# Nanobody designs against bacterial ribosome hibernation promoting factor

Target, ribosome hibernation promoting factor: MNIAITFRQMDATEAVKGYATDKITKLQKFLRQPMQTQVTVSCQNREHTVEVDLHSGTQRFHAHEASDDMYASIDKVVDKLERQIRAHKDNKKGAERASERLLTPTEDD

Starting nanobody, numbered sequentially along its chain: QVQLQESGGGVVGPGGSLRLACAFSGRTSSIISVAWFRQTPGEERDFVAAIMWSDDGTSYGDFVEGRFTITRDNAKNTVNLQMNFLKPEDTADYYCAALVRRGSSSTLGYWGQGTQVTVSS

This is the structural model for those sequences.
Amino acid sequence: MNIAITFRQMDATEAVKGYATDKITKLQKFLRQPMQTQVTVSCQNREHTVEVDLHSGTQRFHAHEASDDMYASIDKVVDKLERQIRAHKDNKKGAERASERLLTPTEDD
Amino acid sequence: QVQLQESGGGVVGPGGSLRLACAFSGRTSSIISVAWFRQTPGEERDFVAAIMWSDDGTSYGDFVEGRFTITRDNAKNTVNLQMNFLKPEDTADYYCAALVRRGSSSTLGYWGQGTQVTVSS
């Protein structure tokens, strides 16, 4: 279980690191296995971008968000990841029931 | 560096209770969260519970179903897992893990050695 944060085209700040780390750590409750996370934070032309690669066991999730506010970008990317994780969990339950027969090819495995 | 040691494992009957403790030492000022995971032979580690340093917020794996409580004791440098209404399915090695801020860009996980919980049918 780890989180690595890389800052590109901007100076690192402890406030941004702390905020991102806290919000991302709270995703663990939706993931069965320990998570491994890489975060890239950048600011270019007043656009604050956050990109996250998250791994848990064999599951991989990726999200990216941008806005004019770094904390808003972090909130959006974490919300997007949570939705992906929850959707994958629901699809896996449906696929497990339907894994005896394939019904919908929407899984992201 | 942070070192973790679990204790409180043992053998109980179904419906019994156990209290696990995770003692942490070393550079503990950078701890962000402590979590419990469990592992049965041949399986991956499963999330049990976590507590955040920032707001003392707690979270639990779905299988806990209100039976376990994670708490933090700052005076003793411990995190405790109270486990009630234990089932045979709860039989596992229980590991605590600390997420620790290290350096300017890295947050690293540290693991204890585990404590065995056995719920005999």

All structures and binding effects here are model predictions, and experiments could show otherwise.

## CDR contacts with the target's helix and N-terminal strand

With L99F/R101I in CDR3, predicted binding is much weaker than for the template, the best design so far and here the starting nanobody. L99 lies against target M1 and T25, whereas F99 keeps only M1. R101 grazes target E14, and I101 grazes E14 and K17. The rigid ring may fit poorly, but the two changes cannot be separated.

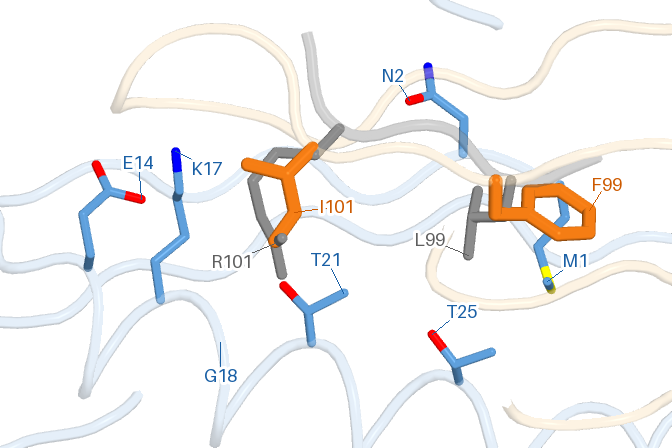
L99F/R101I near target M1, E14, K17 and T25, with old side chains gray, new ones orange and target residues blue. Here and below, any dashes link polar atoms that lie close in one sampled model; some don't hold up in repeat predictions, and the text doesn't count them.

I32F/S105M is predicted to be deleterious. In CDR1, F32 retains the contact that I32 makes with target T21. In CDR3, S105 forms a backbone hydrogen bond with target I5, while M105 only brushes A4, I5 and K17. Looser pairing with the target strand is a plausible cause, though F32 may contribute.

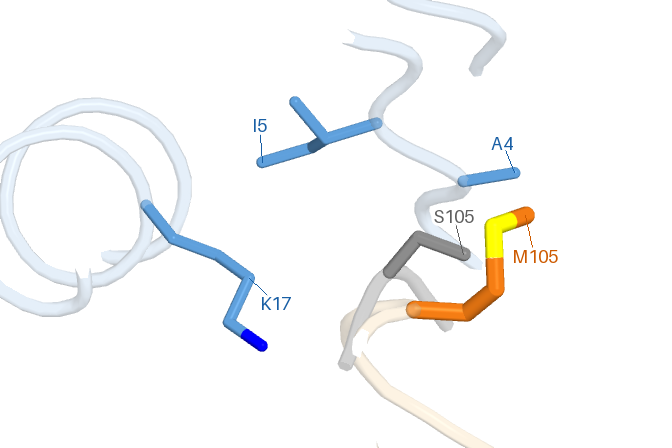
S105M beside target A4, I5 and K17.

G109A also weakens predicted binding. The CDR3 glycine bonds backbone to backbone with target M1. Alanine instead rests against M1 and bonds through its backbone to target N2, while binder T107 gains a hydrogen bond to the target I3 backbone. Even a methyl group appears to disturb the strand pairing.

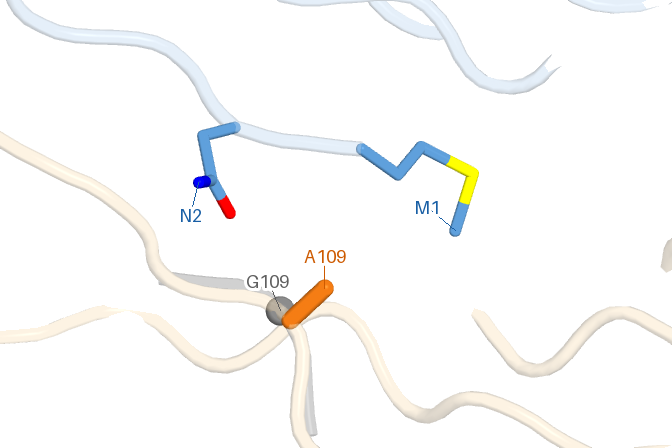
G109A beside target M1 and N2.

## CDR2 and the base of CDR3

For D55N/D56G in CDR2, predicted binding is much weaker. D55 forms a salt bridge with target K26, and the uncharged N55 has no stable contact. Neither D56 nor G56 engages the target steadily. The lost charge pair is a likely factor, although glycine could also make the loop more flexible.

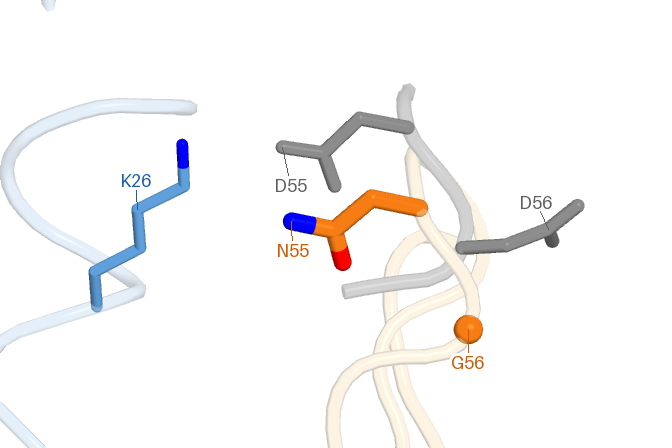
D55N/D56G with target K26.

A97L/L99R is predicted to be strongly deleterious. In the template, A97 just reaches target M1, and L99 lies against M1 and T25. The new complex cannot be modelled with confidence, so its contacts are unknown. Added bulk and a charge beside the nonpolar methionine could both be unfavorable.

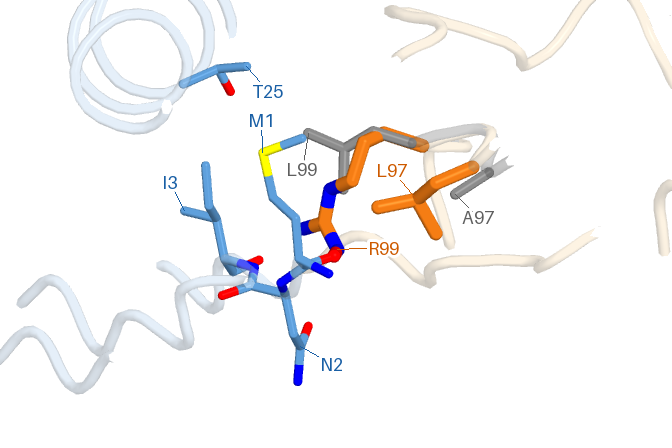
A97L/L99R near target M1, N2, I3 and T25.

Predicted binding is also much weaker with S59E/G109L. The template's S59, in CDR2, contacts target K29, and G109 pairs with the target M1 backbone. This design again has no reliable placement. Crowding by leucine would fit the G109A result, but an effect of E59 cannot be excluded.

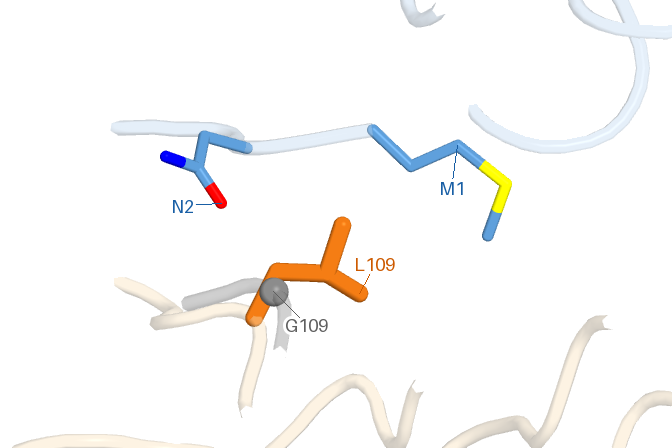
G109L near target M1 and N2.

## Packing around target T21 and M1

I32M alone gives weaker predicted binding. Methionine touches target T21 as isoleucine does, and binder T107 gains a hydrogen bond to the target I3 backbone. These contacts do not explain the result, though a compact, branched side chain may suit this helix surface better.

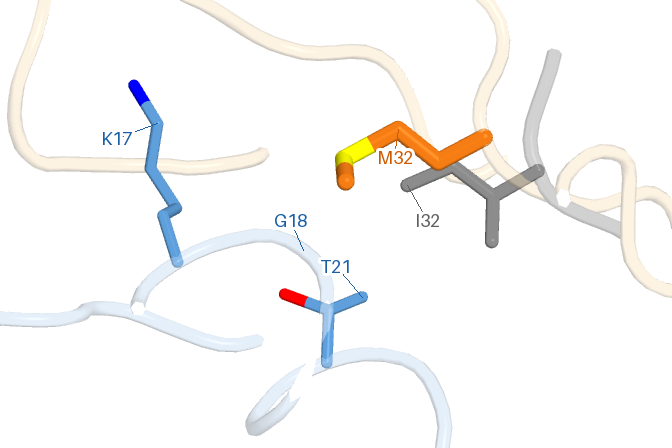
I32M near target K17, G18 and T21.

L99Y is predicted to be deleterious. Tyrosine keeps leucine's contacts with target M1 and T25, extends to N2 and I3, and hydrogen bonds to the I3 backbone. Broader contact therefore does not ensure a better design. As with F99, the site may accommodate a ring poorly.

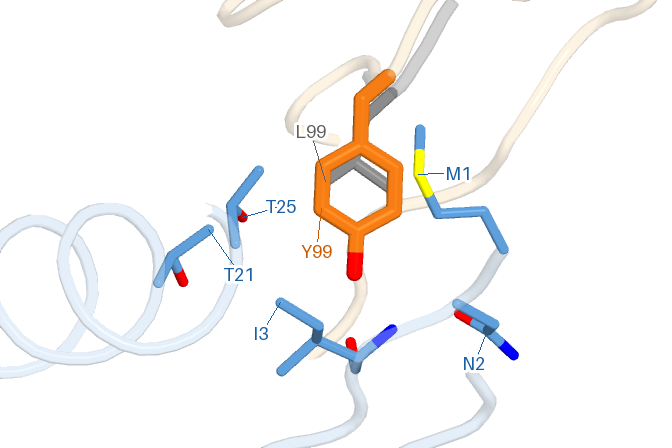
L99Y among target M1, N2, I3, T21 and T25.

With A97F, predicted binding is weaker. Phenylalanine turns a marginal contact with target M1 into close packing, and binder T107 gains a bond to the target I3 backbone. However, M1 loses its contact with framework F37 and its backbone bond with binder G109. The ring seems to displace M1 from its existing partners.

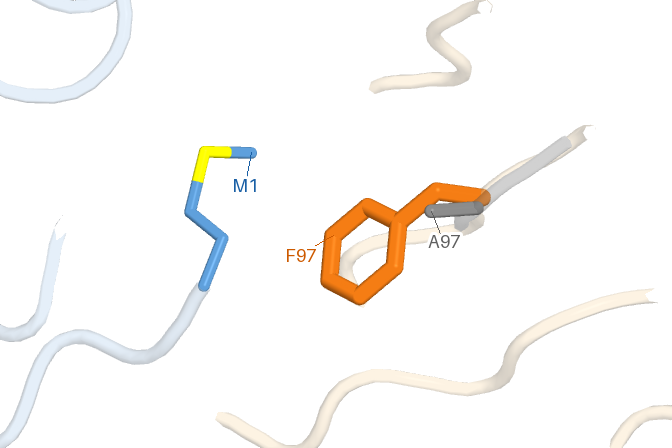
A97F beside target M1.

The neighboring change A98V is likewise predicted to be deleterious. A98 grazes target M1, whereas V98 makes no lasting contact. Binder T107 again gains the bond to target I3, but binder L99 loses target T25. Valine may act indirectly by shifting the base of CDR3.

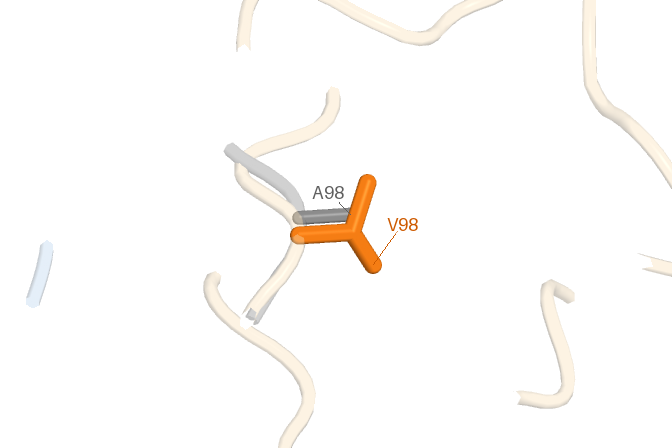
A98V, with no target residue close enough to be drawn.

## CDR loops along the target's helix

R101D/L108P gives stronger predicted binding and becomes the template. Where R101 only brushes target E14, D101 forms a salt bridge with target K17, despite lying near the like-charged E14. P108, like L108, makes only light contact with target M1 and N2, and binder L99 gains contact with N2. The salt bridge and a stiffer loop from proline are both plausible contributors, but neither change is tested alone.

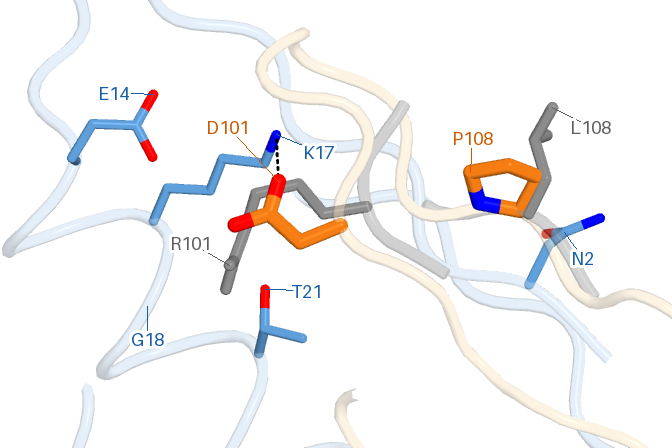
R101D/L108P near target N2, E14, K17 and T21.

On this template, S54V/A98V is predicted to be strongly deleterious. S54 in CDR2 hydrogen bonds to target D22, and A98 lightly touches target M1. The new binding arrangement is too uncertain to interpret. Valine lacks serine's hydroxyl, which may add to the penalty seen earlier for A98V alone.

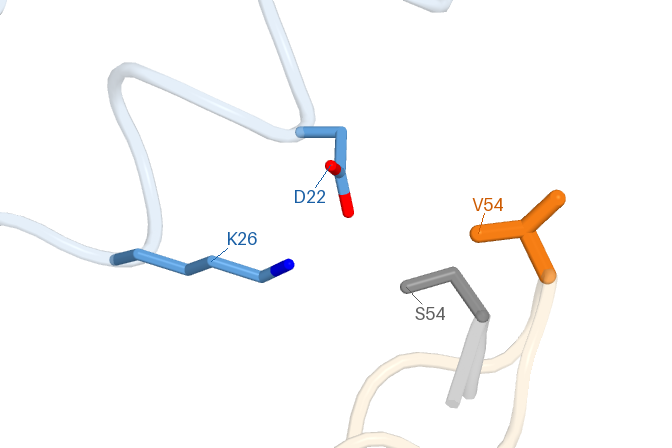
S54V near target D22 and K26.

Predicted binding is stronger with I32V/M52H, and both changes are carried forward. V32 preserves the target T21 contact with a smaller branched side chain. In CDR2, M52 lies across target D22, T25 and K26, while H52 keeps T25 and K26. Binder T107 also stops packing against target I3. The contacts offer no clear explanation, although histidine may suit this polar helix face.

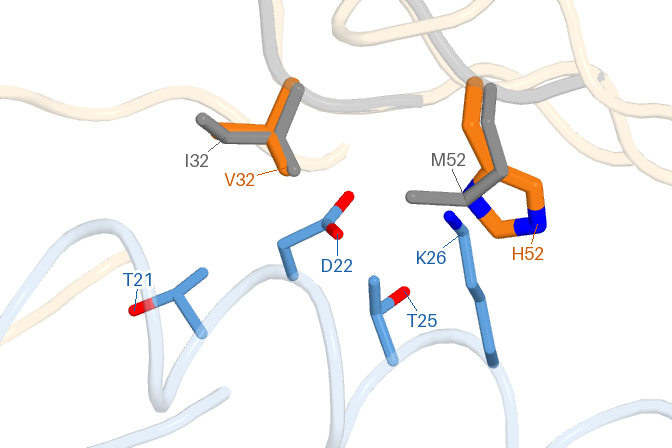
I32V/M52H beside target T21, D22, T25 and K26.

## Contacts at target M1, K26 and I5

L99S/S105A makes predicted binding much weaker. In the current template L99 covers target M1, N2 and I3, while S99 only skims M1 and T25. A105 preserves serine's backbone bond with target I5. Binder A35 gains contact with target M1, but binder D101 loses its salt bridge to K17. Reduced hydrophobic packing at position 99 is a likely cause, though it is not isolated.

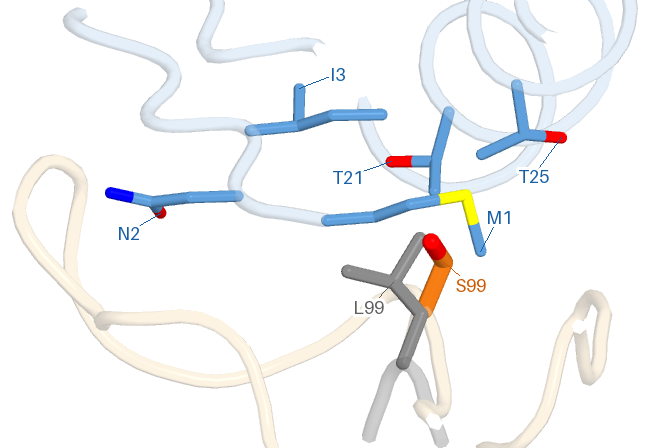
L99S near target M1, N2, I3, T21 and T25.

A35F in CDR1 is predicted to be beneficial and joins the template. Alanine scarcely reaches target M1, whereas phenylalanine sits against both M1 and Q28. Binder S106 also gains a hydrogen bond to target N2. Unlike F97, this ring appears to fill available space while leaving M1 its existing partners.

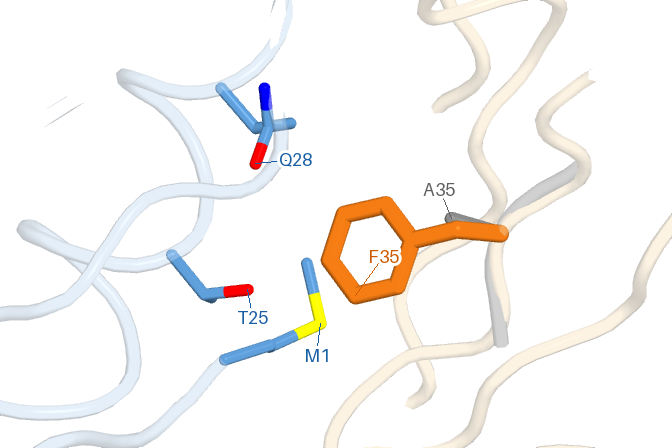
A35F beside target M1, T25 and Q28.

With D55E, predicted binding is weaker although the charge is conserved. The longer glutamate loses the salt bridge to target K26 and approaches the acidic target D22. Binder S54 also loses its hydrogen bond to D22. Together with the N55 design, this suggests that both charge and length matter here.

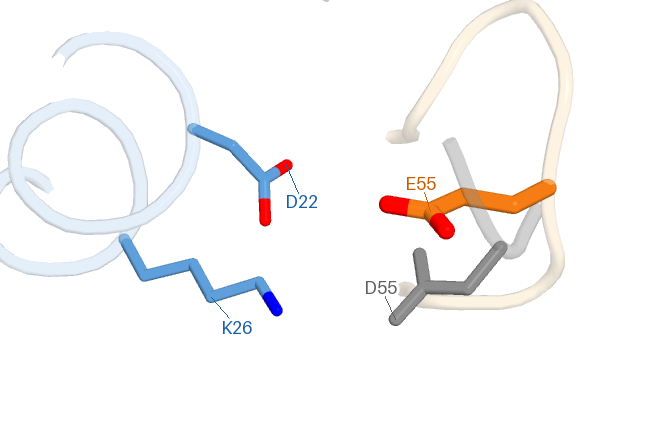
D55E near target D22 and K26.

S105T is predicted to be neutral, and the template keeps serine. Threonine maintains the same backbone hydrogen bond with target I5. This main-chain contact appears to survive with small side chains, since alanine also retains it and methionine does not.

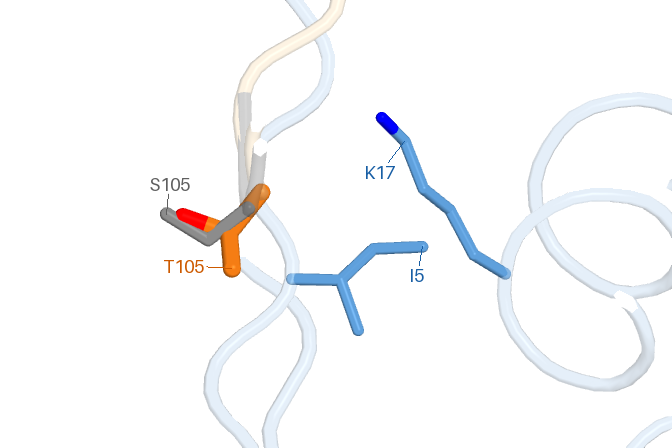
S105T beside target I5 and K17.

## The resulting interface

The best design carries I32V/A35F/M52H/R101D/L108P. Its predicted binding is much stronger than that of the starting nanobody, and its interface is modelled with confidence.

Final sequence: QVQLQESGGGVVGPGGSLRLACAFSGRTSSIVSVFWFRQTPGEERDFVAAIHWSDDGTSYGDFVEGRFTITRDNAKNTVNLQMNFLKPEDTADYYCAALVDRGSSSTPGYWGQGTQVTVSS

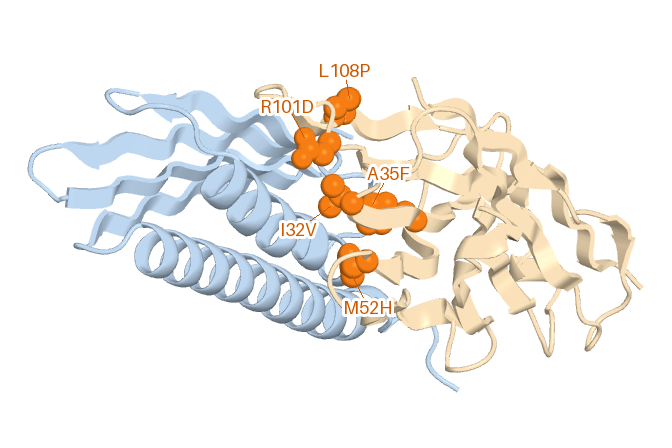
The whole final complex, with the target pale blue, the binder pale orange and the side chains that differ from the start as orange spheres.

The predictions favor a CDR3 that pairs with the target's N-terminus, through backbone bonds from binder S105, T107 and G109 to target I5, I3 and M1. Glycine is preferred at 109, and serine or threonine serves at 105. Target M1 favors hydrophobic neighbors of the right shape, namely binder F35, F37 and L99, with small alanines at 97 and 98.

Along the target helix, the favored binder residues are a compact, branched side chain at 32 against T21, a serine at 54 for D22, and an aspartate at 55 for K26. H52 against target T25 and K26, D101 opposite target K17, and P108 are favored too, though each is supported only as part of a paired change.

The framework contacts are not varied but persist in the model. Binder F47 lies against target Q28, K29 and R32, binder E44 meets Q33, and binder F37, R45 and W111 surround P34. Binder D46 and D62 form salt bridges with target R32 and K89, respectively.

The predictions argue against added bulk at 97, 98 or 109, aromatic or polar replacements for L99, a long side chain at 32, and a longer or uncharged residue at 55. They also disfavor new contacts that come at the expense of the backbone pairing or the salt bridges.